# Design review: a nanobody against a Streptomyces PASTA domain-containing protein

The target was a PASTA domain-containing protein from an unclassified Streptomyces.

Target sequence: MSWLGPSTADEVTVPDVVGLIVTEARKVAWEAGVVIAASDPDGPPVGALTWPGVWVVTAQSPAPGSRMRRLGSLVIEFREVQVPDGTPPAP

Starting nanobody, numbered sequentially along the chain: QVQLVESGGGLVQAEGSLRLSCLVSGDIFPYGNMGWYRQAPGKQREFVARIDFDGDTLYADSVRGRFTISKDNSKKTLYLQMGSLQPEDTAVYYCRLNLYYSYWGQGTQVTVSS

In silico complex, binder last:
Amino acid sequence: MSWLGPSTADEVTVPDVVGLIVTEARKVAWEAGVVIAASDPDGPPVGALTWPGVWVVTAQSPAPGSRMRRLGSLVIEFREVQVPDGTPPAP
Amino acid sequence: QVQLVESGGGLVQAEGSLRLSCLVSGDIFPYGNMGWYRQAPGKQREFVARIDFDGDTLYADSVRGRFTISKDNSKKTLYLQMGSLQPEDTAVYYCRLNLYYSYWGQGTQVTVSS
């Protein structure tokens, strides 16, 4: 069953999600027509790996600006941070 | 509070040039990854270019070689120099900063006539 949402193209331009918390990155990726995934396809989904706590995207593949299959996987790396709810970290 | 304000858009002939600016208010510049996106009528917003904290740049394939992103940390300003403009570049251009959350400007219209 194919997705027929706002993008009708078979390919989309990869967004830049590095620097976002994982929950924000998932929203941004979805709006761009791709799905956030963890690096191990046989391992837990990103939602399970990034709960509880606050997690920040540190790397992604493919790179921003690349073309990729619509609804394909945007693979991220992430790390846990101490960020007050809704507040950017201090520099 | 953080605000991003774009300027420099306008009407330009094909093969022409424009320089977009984005002024960032707030203390988060230069710590975020900054970039430009664009949205043409009836299309999804798409990535154009990024400059990270270290000054490394990435470009969408459609603009590589024609557009240059840069920033001036002292002026808290992000730039997009656009050259060799084509009608397909017509869009609202948005400034964006990623620092845990996405911060967006209101956009500036770029219209490229044939």

All structures and outcomes described here were predicted computationally, and none was verified by measurement.

## Mutant 1

For this binder, changing serine 102 to alanine in CDR3 was predicted to help binding. Serine had only grazed the target's Leu20, Glu24 and Val28, whereas alanine made a backbone hydrogen bond to Glu24. The smaller side chain may have let the loop settle against that helical residue, although binder Tyr100 lost its contact with target Pro88. The substitution was carried forward.

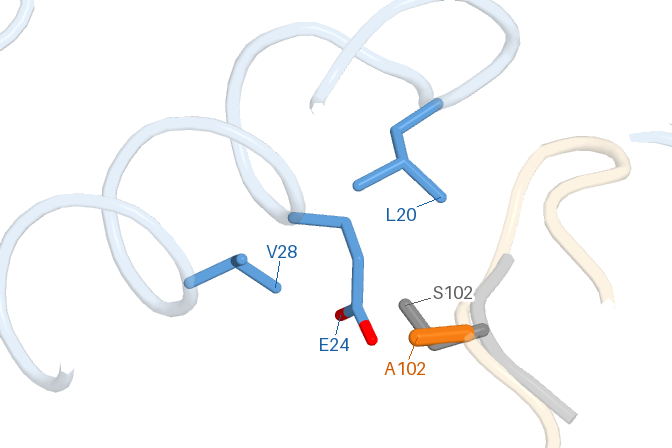
Serine 102 to alanine beside target Leu20, Glu24 and Val28, with the old side chain gray, the new one orange and target residues blue. Throughout, dashed lines are the polar contacts of just the one model drawn; only those that persist from model to model count as bonds in the text.

## Mutant 2

When leucine 99 to phenylalanine was introduced in CDR3, modelled binding held about steady. Both side chains merely brushed the target's Gly19 and Leu20, so the ring added little, although binder Tyr101 gained contact with target Pro91. Leucine was retained.

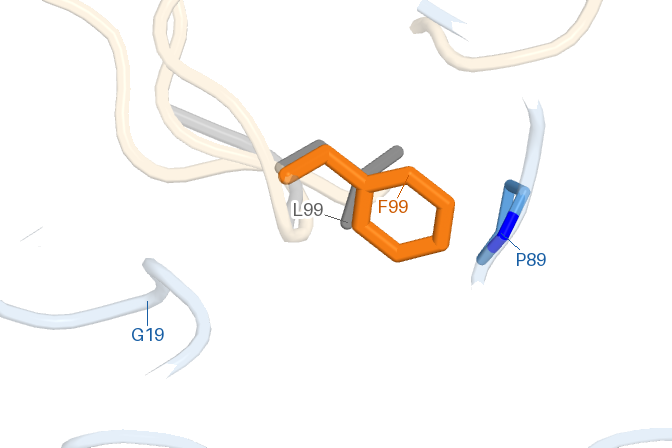
Leucine 99 to phenylalanine, with target Gly19 and Pro89.

## Mutant 3

Predicted affinity for the mutant combining arginine 50 to histidine in CDR2 with asparagine 98 to arginine and tyrosine 103 to methionine in CDR3 fell sharply. No reliable bound arrangement emerged, and the mutant was dropped.

Arg50 had formed a salt bridge with target Asp16, Asn98 had hydrogen-bonded to the target backbone at Asp16 and Val18, and Tyr103 had rested on target Pro91. A mostly uncharged histidine and a long arginine would probably reproduce those polar contacts poorly, but no single substitution could be blamed.

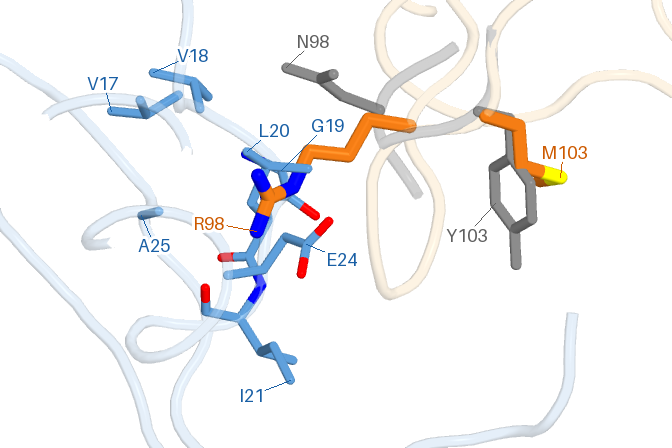
Asparagine 98 to arginine and tyrosine 103 to methionine, overlaid on the earlier pose near target Val18, Gly19, Leu20 and Glu24.

## Mutant 4

It seemed that asparagine 98 to isoleucine with tyrosine 101 to phenylalanine, both in CDR3, left predicted affinity far lower. The binder could not be placed with confidence. Isoleucine lacks the amide that suited Asn98 to the target backbone, while phenylalanine removed the hydroxyl from a ring that had lain against target Ile21, Glu24 and Pro88. Either loss could have mattered, and neither substitution was kept.

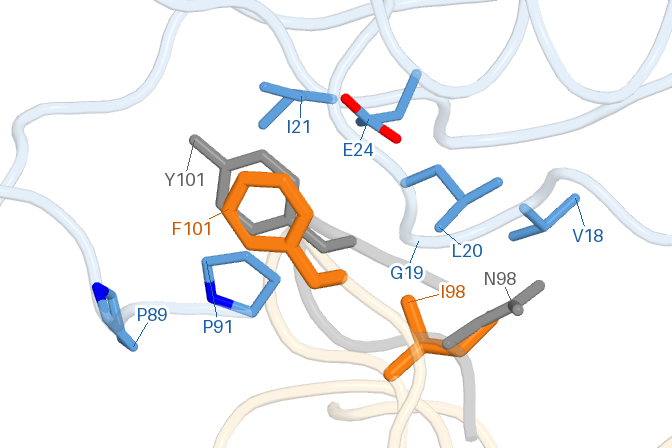
Asparagine 98 to isoleucine and tyrosine 101 to phenylalanine, with target Val18, Leu20, Ile21 and Glu24.

## Mutant 5

For this binder, proline 30 to serine and asparagine 33 to alanine in CDR1, together with tyrosine 100 to phenylalanine in CDR3, were predicted to help binding greatly. Position 30 had no stable target contact before or after. Ala33 replaced a hydrogen bond to the backbone of target Val18 with packing against that residue. Phe100 kept the main-chain hydrogen bonds to target Gly19 and Ile21, and its packing spread from Ile21, Val56 and Pro89 to include Val81, Val83 and Pro88.

The binder also shifted. Its Arg50 reached target Val18, its Tyr101 exchanged target Pro88 for Pro91, and its framework residues Tyr37 and Phe47 lost their contacts with target Asp16. A better fit to nonpolar surface plausibly explained the gain, but the credit belonged to the three substitutions jointly. This became the best design so far.

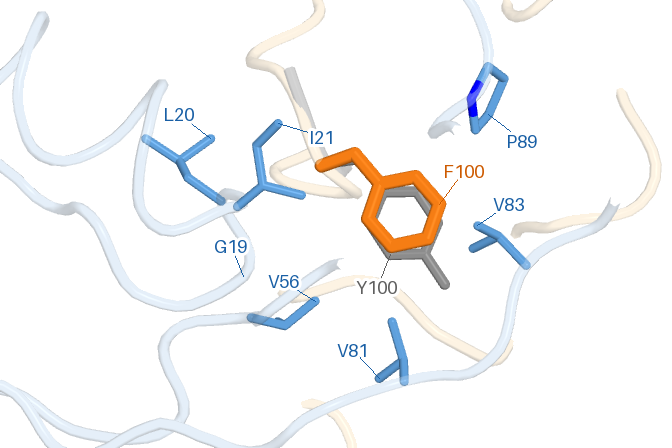
Tyrosine 100 to phenylalanine among target Ile21, Val56, Val81, Val83 and Pro89.

## Mutant 6

When leucine 99 to phenylalanine was introduced on this new background, modelled binding became much looser. Either residue only skimmed target Gly19, so the contacts did not explain why a substitution tolerated in mutant 2 was now costly. It was not kept.

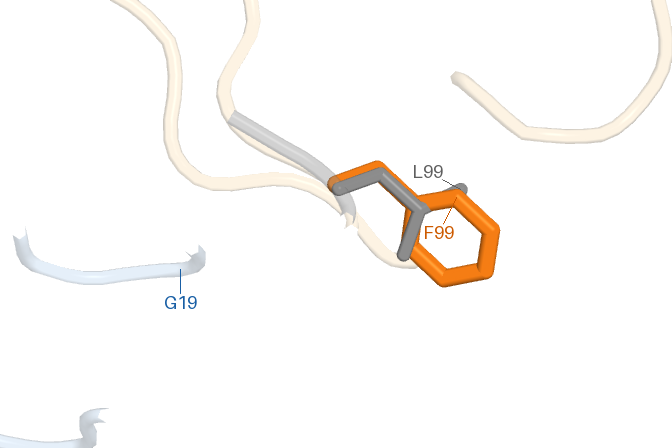
Leucine 99 to phenylalanine beside target Gly19.

## Mutant 7

Predicted affinity for the mutant combining phenylalanine 29 to leucine and glycine 32 to alanine in CDR1 with leucine 99 to phenylalanine stayed about the same. Neither CDR1 position held a lasting target contact, and position 99 still only brushed target Gly19, though binder Tyr31 gained packing against target Val81. The CDR1 pair apparently offset the cost of Phe99, without a net gain. Mutant 5 remained the best design so far.

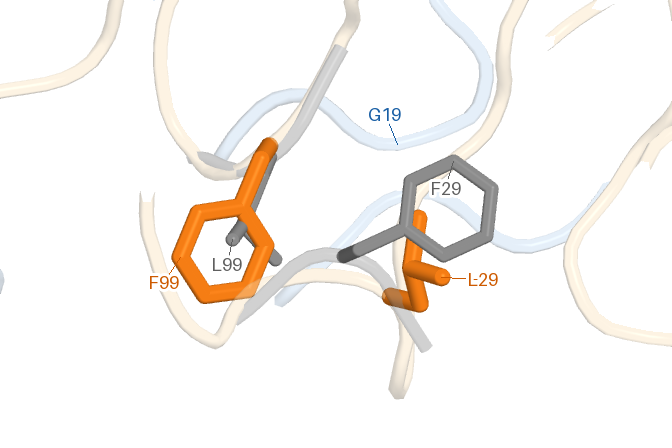
Leucine 99 to phenylalanine and phenylalanine 29 to leucine, with target Gly19.

## Mutant 8

It seemed that tyrosine 101 to valine left computed affinity far lower. The tyrosine had spanned the target's Ile21, Glu24 and Pro91, while valine reached only Pro91, suggesting that a short, branched side chain could not bridge these parts of the target. A new salt bridge between binder Arg96 and target Asp16 did not make up the difference. Tyrosine stayed.

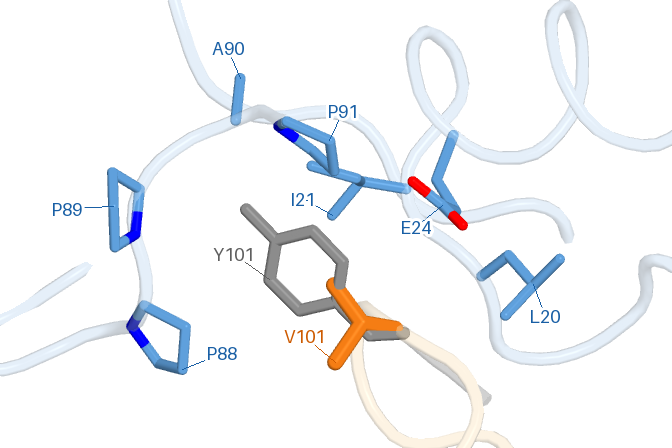
Tyrosine 101 to valine, with target Ile21, Glu24 and Pro91.

## Mutant 9

For this binder, glycine 32 to alanine alone was predicted to be roughly binding-neutral. Neither residue engaged the target consistently, so the added methyl group in CDR1 apparently had nothing to contribute. Glycine was retained.

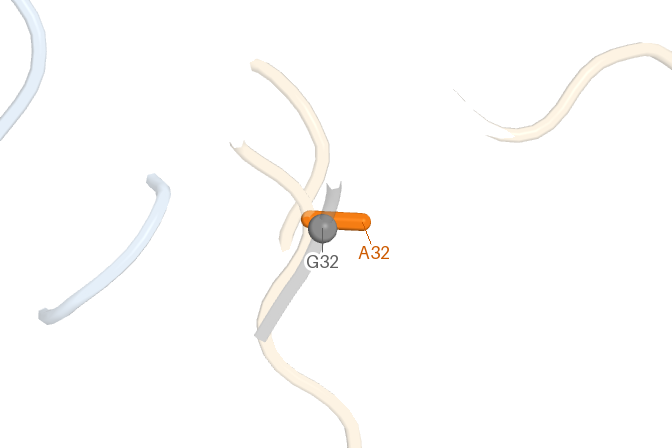
Glycine 32 to alanine, with no target residue near enough to draw.

## Mutant 10

When leucine 99 to tyrosine and phenylalanine 100 to histidine were introduced, the prediction was much looser binding. His100 preserved the main-chain hydrogen bonds and the packing against target Ile21, but gave up Val56, Val81, Val83, Pro88 and Pro89 while picking up Thr87. The smaller, more polar ring probably suited this hydrophobic patch poorly, although it was not tested alone.

Tyr99 reached target Pro88, where leucine had only grazed Gly19. Binder Tyr101 also gained contact with target Ala90, and binder Tyr103 hydrogen-bonded to the backbone of target Pro89. These additions did not compensate, and the mutant was dropped.

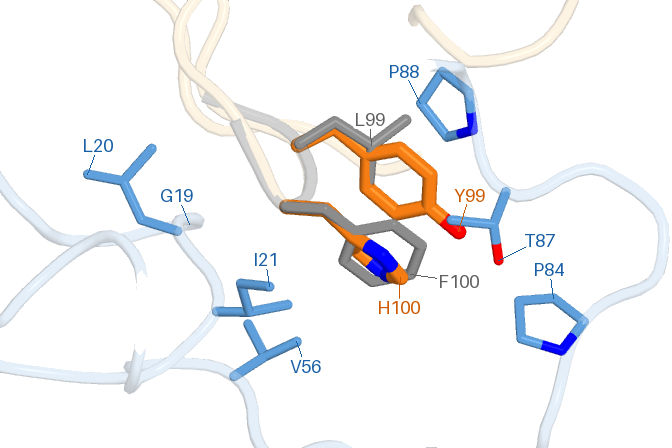
Phenylalanine 100 to histidine and leucine 99 to tyrosine, with target Ile21, Val56, Thr87 and Pro88.

## Mutant 11

Predicted affinity for the asparagine 98 to proline mutant went down steeply, and no dependable complex was obtained. Asn98 had hydrogen-bonded to the backbone of target Asp16 and Val18 while lying against Gly19 and Leu20. Proline cannot donate hydrogen bonds and restricts the backbone, so it may have both removed those bonds and distorted CDR3. Asparagine stayed.

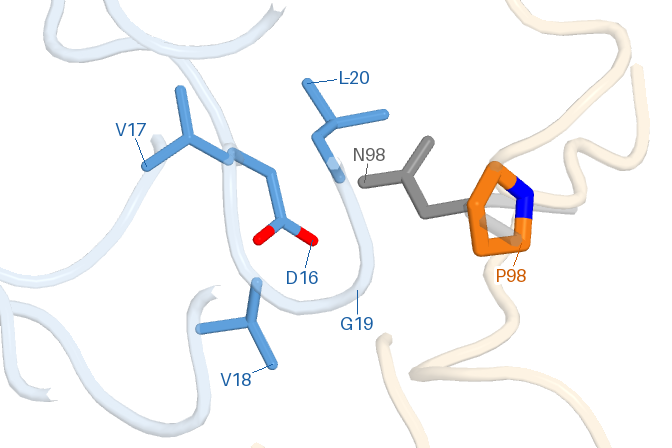
Asparagine 98 to proline, overlaid on the earlier pose beside target Asp16 through Leu20.

## Mutant 12

It seemed that leucine 99 to phenylalanine with tyrosine 101 to leucine left expected affinity much lower. The binder's placement was too uncertain to assign new contacts. Removing the ring that had covered target Ile21, Glu24 and Pro91 was a plausible cause, but the peripheral Phe99 had already been costly alone on this background. Both were discarded.

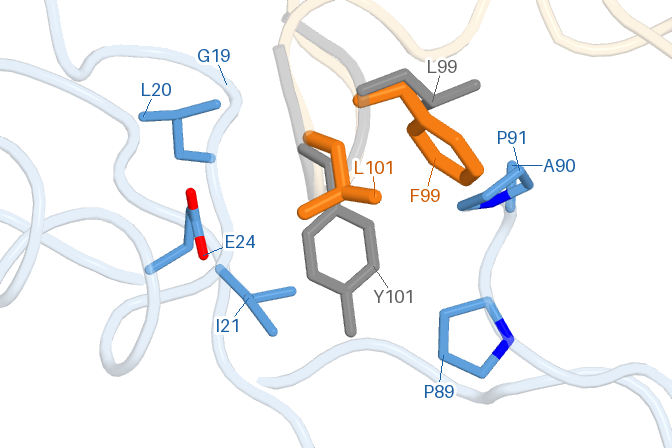
Tyrosine 101 to leucine and leucine 99 to phenylalanine, with target Gly19, Ile21, Glu24 and Pro91.

## Mutant 13

For this binder, leucine 99 to threonine was essentially binding-neutral in the model. The smaller, polar residue touched target Gly19 as lightly as leucine had, suggesting that the interface did not rely on a hydrophobic side chain here. It was not carried forward.

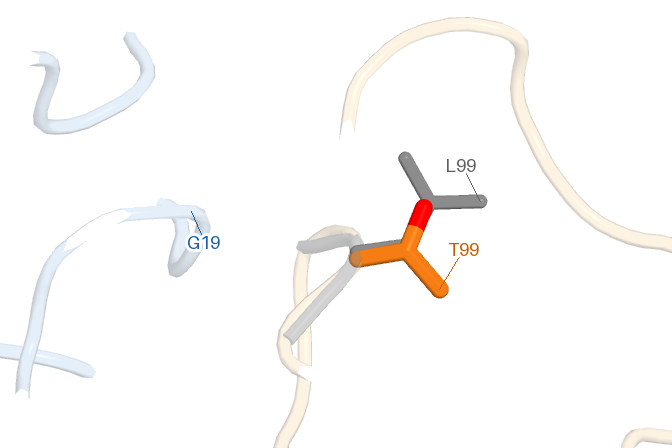
Leucine 99 to threonine beside target Gly19.

## Mutant 14

When leucine 99 to isoleucine was introduced, predicted binding remained about steady. Moving the side chain's branch point left the same marginal contact with target Gly19. Mutant 5 was still the best design so far.

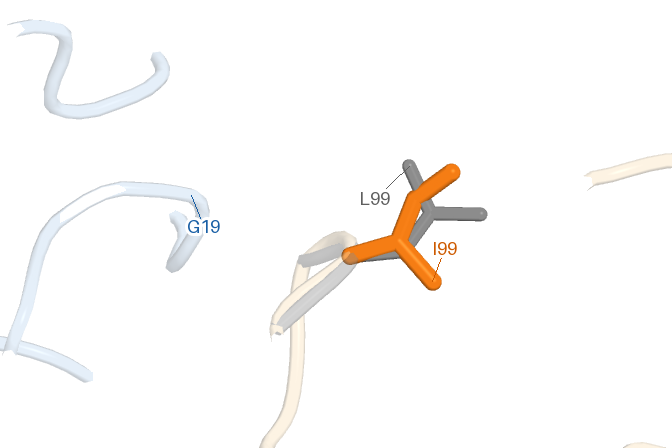
Leucine 99 to isoleucine beside target Gly19.

## Mutant 15

Predicted affinity for the mutant pairing tyrosine 31 to aspartate in CDR1 with aspartate 54 to asparagine in CDR2 went up. Neither position had a persistent target contact before or after, so direct contacts did not explain the gain. The pair removed an aromatic ring and moved a negative charge between loops, which may have acted indirectly. Both were carried forward in the new best design so far.

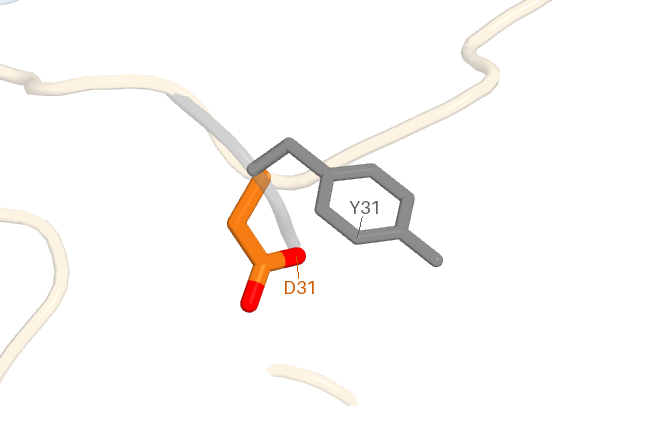
Tyrosine 31 to aspartate, with no target residue near enough to draw.

## Mutant 16

It seemed that asparagine 98 to phenylalanine, phenylalanine 100 to tyrosine and tyrosine 103 to leucine together left modelled affinity far lower. No trustworthy binding mode was found. Previously, Phe100 had occupied the target's hydrophobic patch and Tyr103 had only grazed target Ala90 and Pro91. Losing the hydrogen bonds from Asn98 to the target backbone was the likeliest cause, given the earlier replacements there, but this mutant did not isolate it. None was kept.

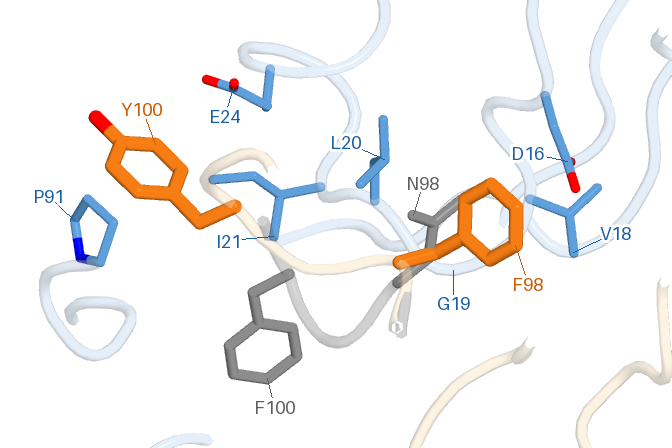
Phenylalanine 100 to tyrosine and asparagine 98 to phenylalanine, overlaid on the earlier pose near target Asp16, Val18, Gly19 and Ile21.

## Mutant 17

For this binder, phenylalanine 29 to leucine was predicted to make little difference to binding. A glancing contact from CDR1 to target Pro89 disappeared, and binder Phe100 lost its packing against target Pro88. Neither contact appeared essential, and the substitution was not adopted.

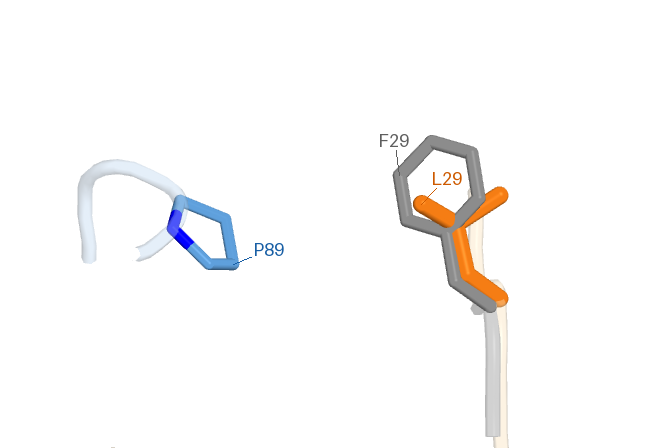
Phenylalanine 29 to leucine near target Pro89.

## Mutant 18

When leucine 58 to phenylalanine was introduced in CDR2, computed binding loosened greatly. Both residues lay against target Ala63 and Pro64, but binder Phe53 lost contact with target Thr58 while binder Arg50 gained contact with Pro64. The bulkier ring may have disturbed the seating of CDR2. Leucine stayed.

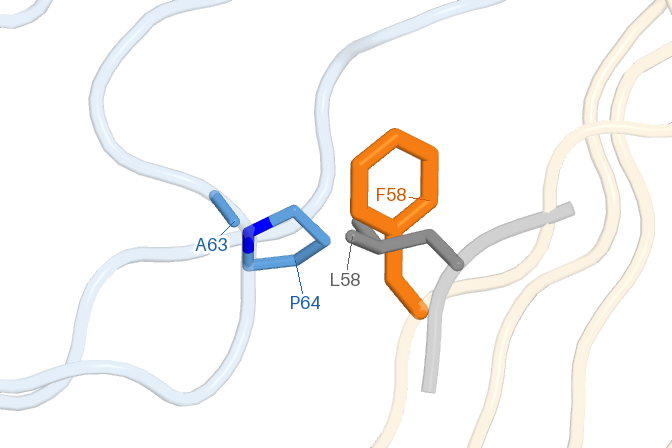
Leucine 58 to phenylalanine, with target Ala63 and Pro64.

## Mutant 19

Predicted affinity for the mutant combining phenylalanine 29 to leucine, leucine 99 to phenylalanine and phenylalanine 100 to tyrosine stayed about the same. Position 29 lost its light touch on target Pro89, and position 99 remained marginal at target Gly19. Tyr100 reproduced all the contacts of Phe100, which cautioned against attributing the gain in mutant 5 simply to removal of the hydroxyl. The set was not adopted.

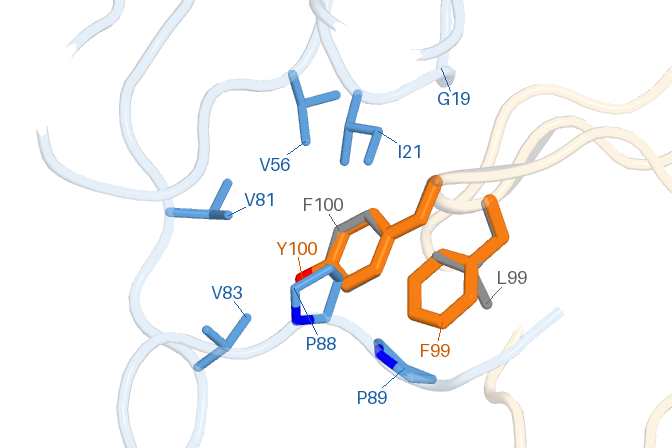
Phenylalanine 100 to tyrosine and leucine 99 to phenylalanine, with target Gly19, Ile21, Val56, Val81 and Val83.

## The final design and what the target favored

Mutant 15 was the best design overall, with a confidently modelled interface and far better predicted binding than the start. It carried proline 30 to serine, tyrosine 31 to aspartate, asparagine 33 to alanine, aspartate 54 to asparagine, tyrosine 100 to phenylalanine and serine 102 to alanine.

Final sequence: QVQLVESGGGLVQAEGSLRLSCLVSGDIFSDGAMGWYRQAPGKQREFVARIDFNGDTLYADSVRGRFTISKDNSKKTLYLQMGSLQPEDTAVYYCRLNLFYAYWGQGTQVTVSS

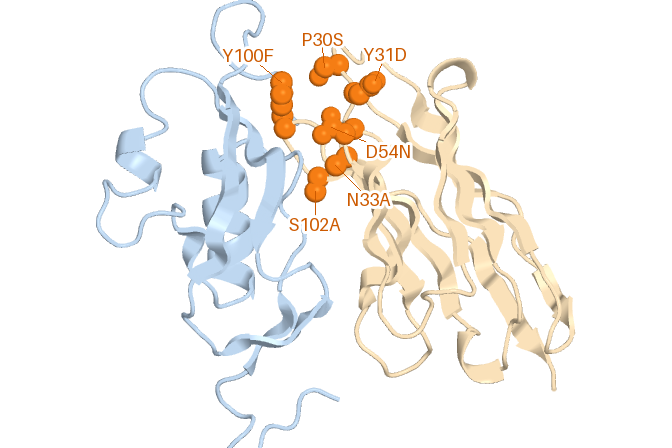
The whole final complex, with the target pale blue, the binder pale orange and side chains that differ from the start as orange spheres.

The predictions favored a CDR3 that hydrogen-bonded along the target backbone between Asp16 and Ile21, through binder Arg96, Asn98 and the main chain of position 100. At 100 they favored phenylalanine, or tyrosine in some settings, against the target's patch of isoleucine, valines and prolines. They also favored tyrosine at 101, spanning target Ile21, Glu24 and Pro91, and alanine over serine at 102.

Around this core, the preferred model placed binder Ala33 on target Val18, the positive charge of binder Arg50 at target Asp16, binder Phe53 on target Thr58, and binder Phe47 and Leu58 around target Pro64. Of these positions, only 58 was varied alone. Binder Asp31 and Asn54 were favored as a pair despite making no steady contact, while substitutions at 29, 32 and 99 offered no net gain.

The predictions argued most consistently against replacing binder Asn98, since every mutant lacking it fared far worse. They also disfavored smaller aliphatic residues at 101, phenylalanine at 58 and, on the evidence of combined substitutions only, histidine at 50 or 100. Aromatic residues at 99 were a risk without a predicted reward, tolerated in some backgrounds and very costly in others.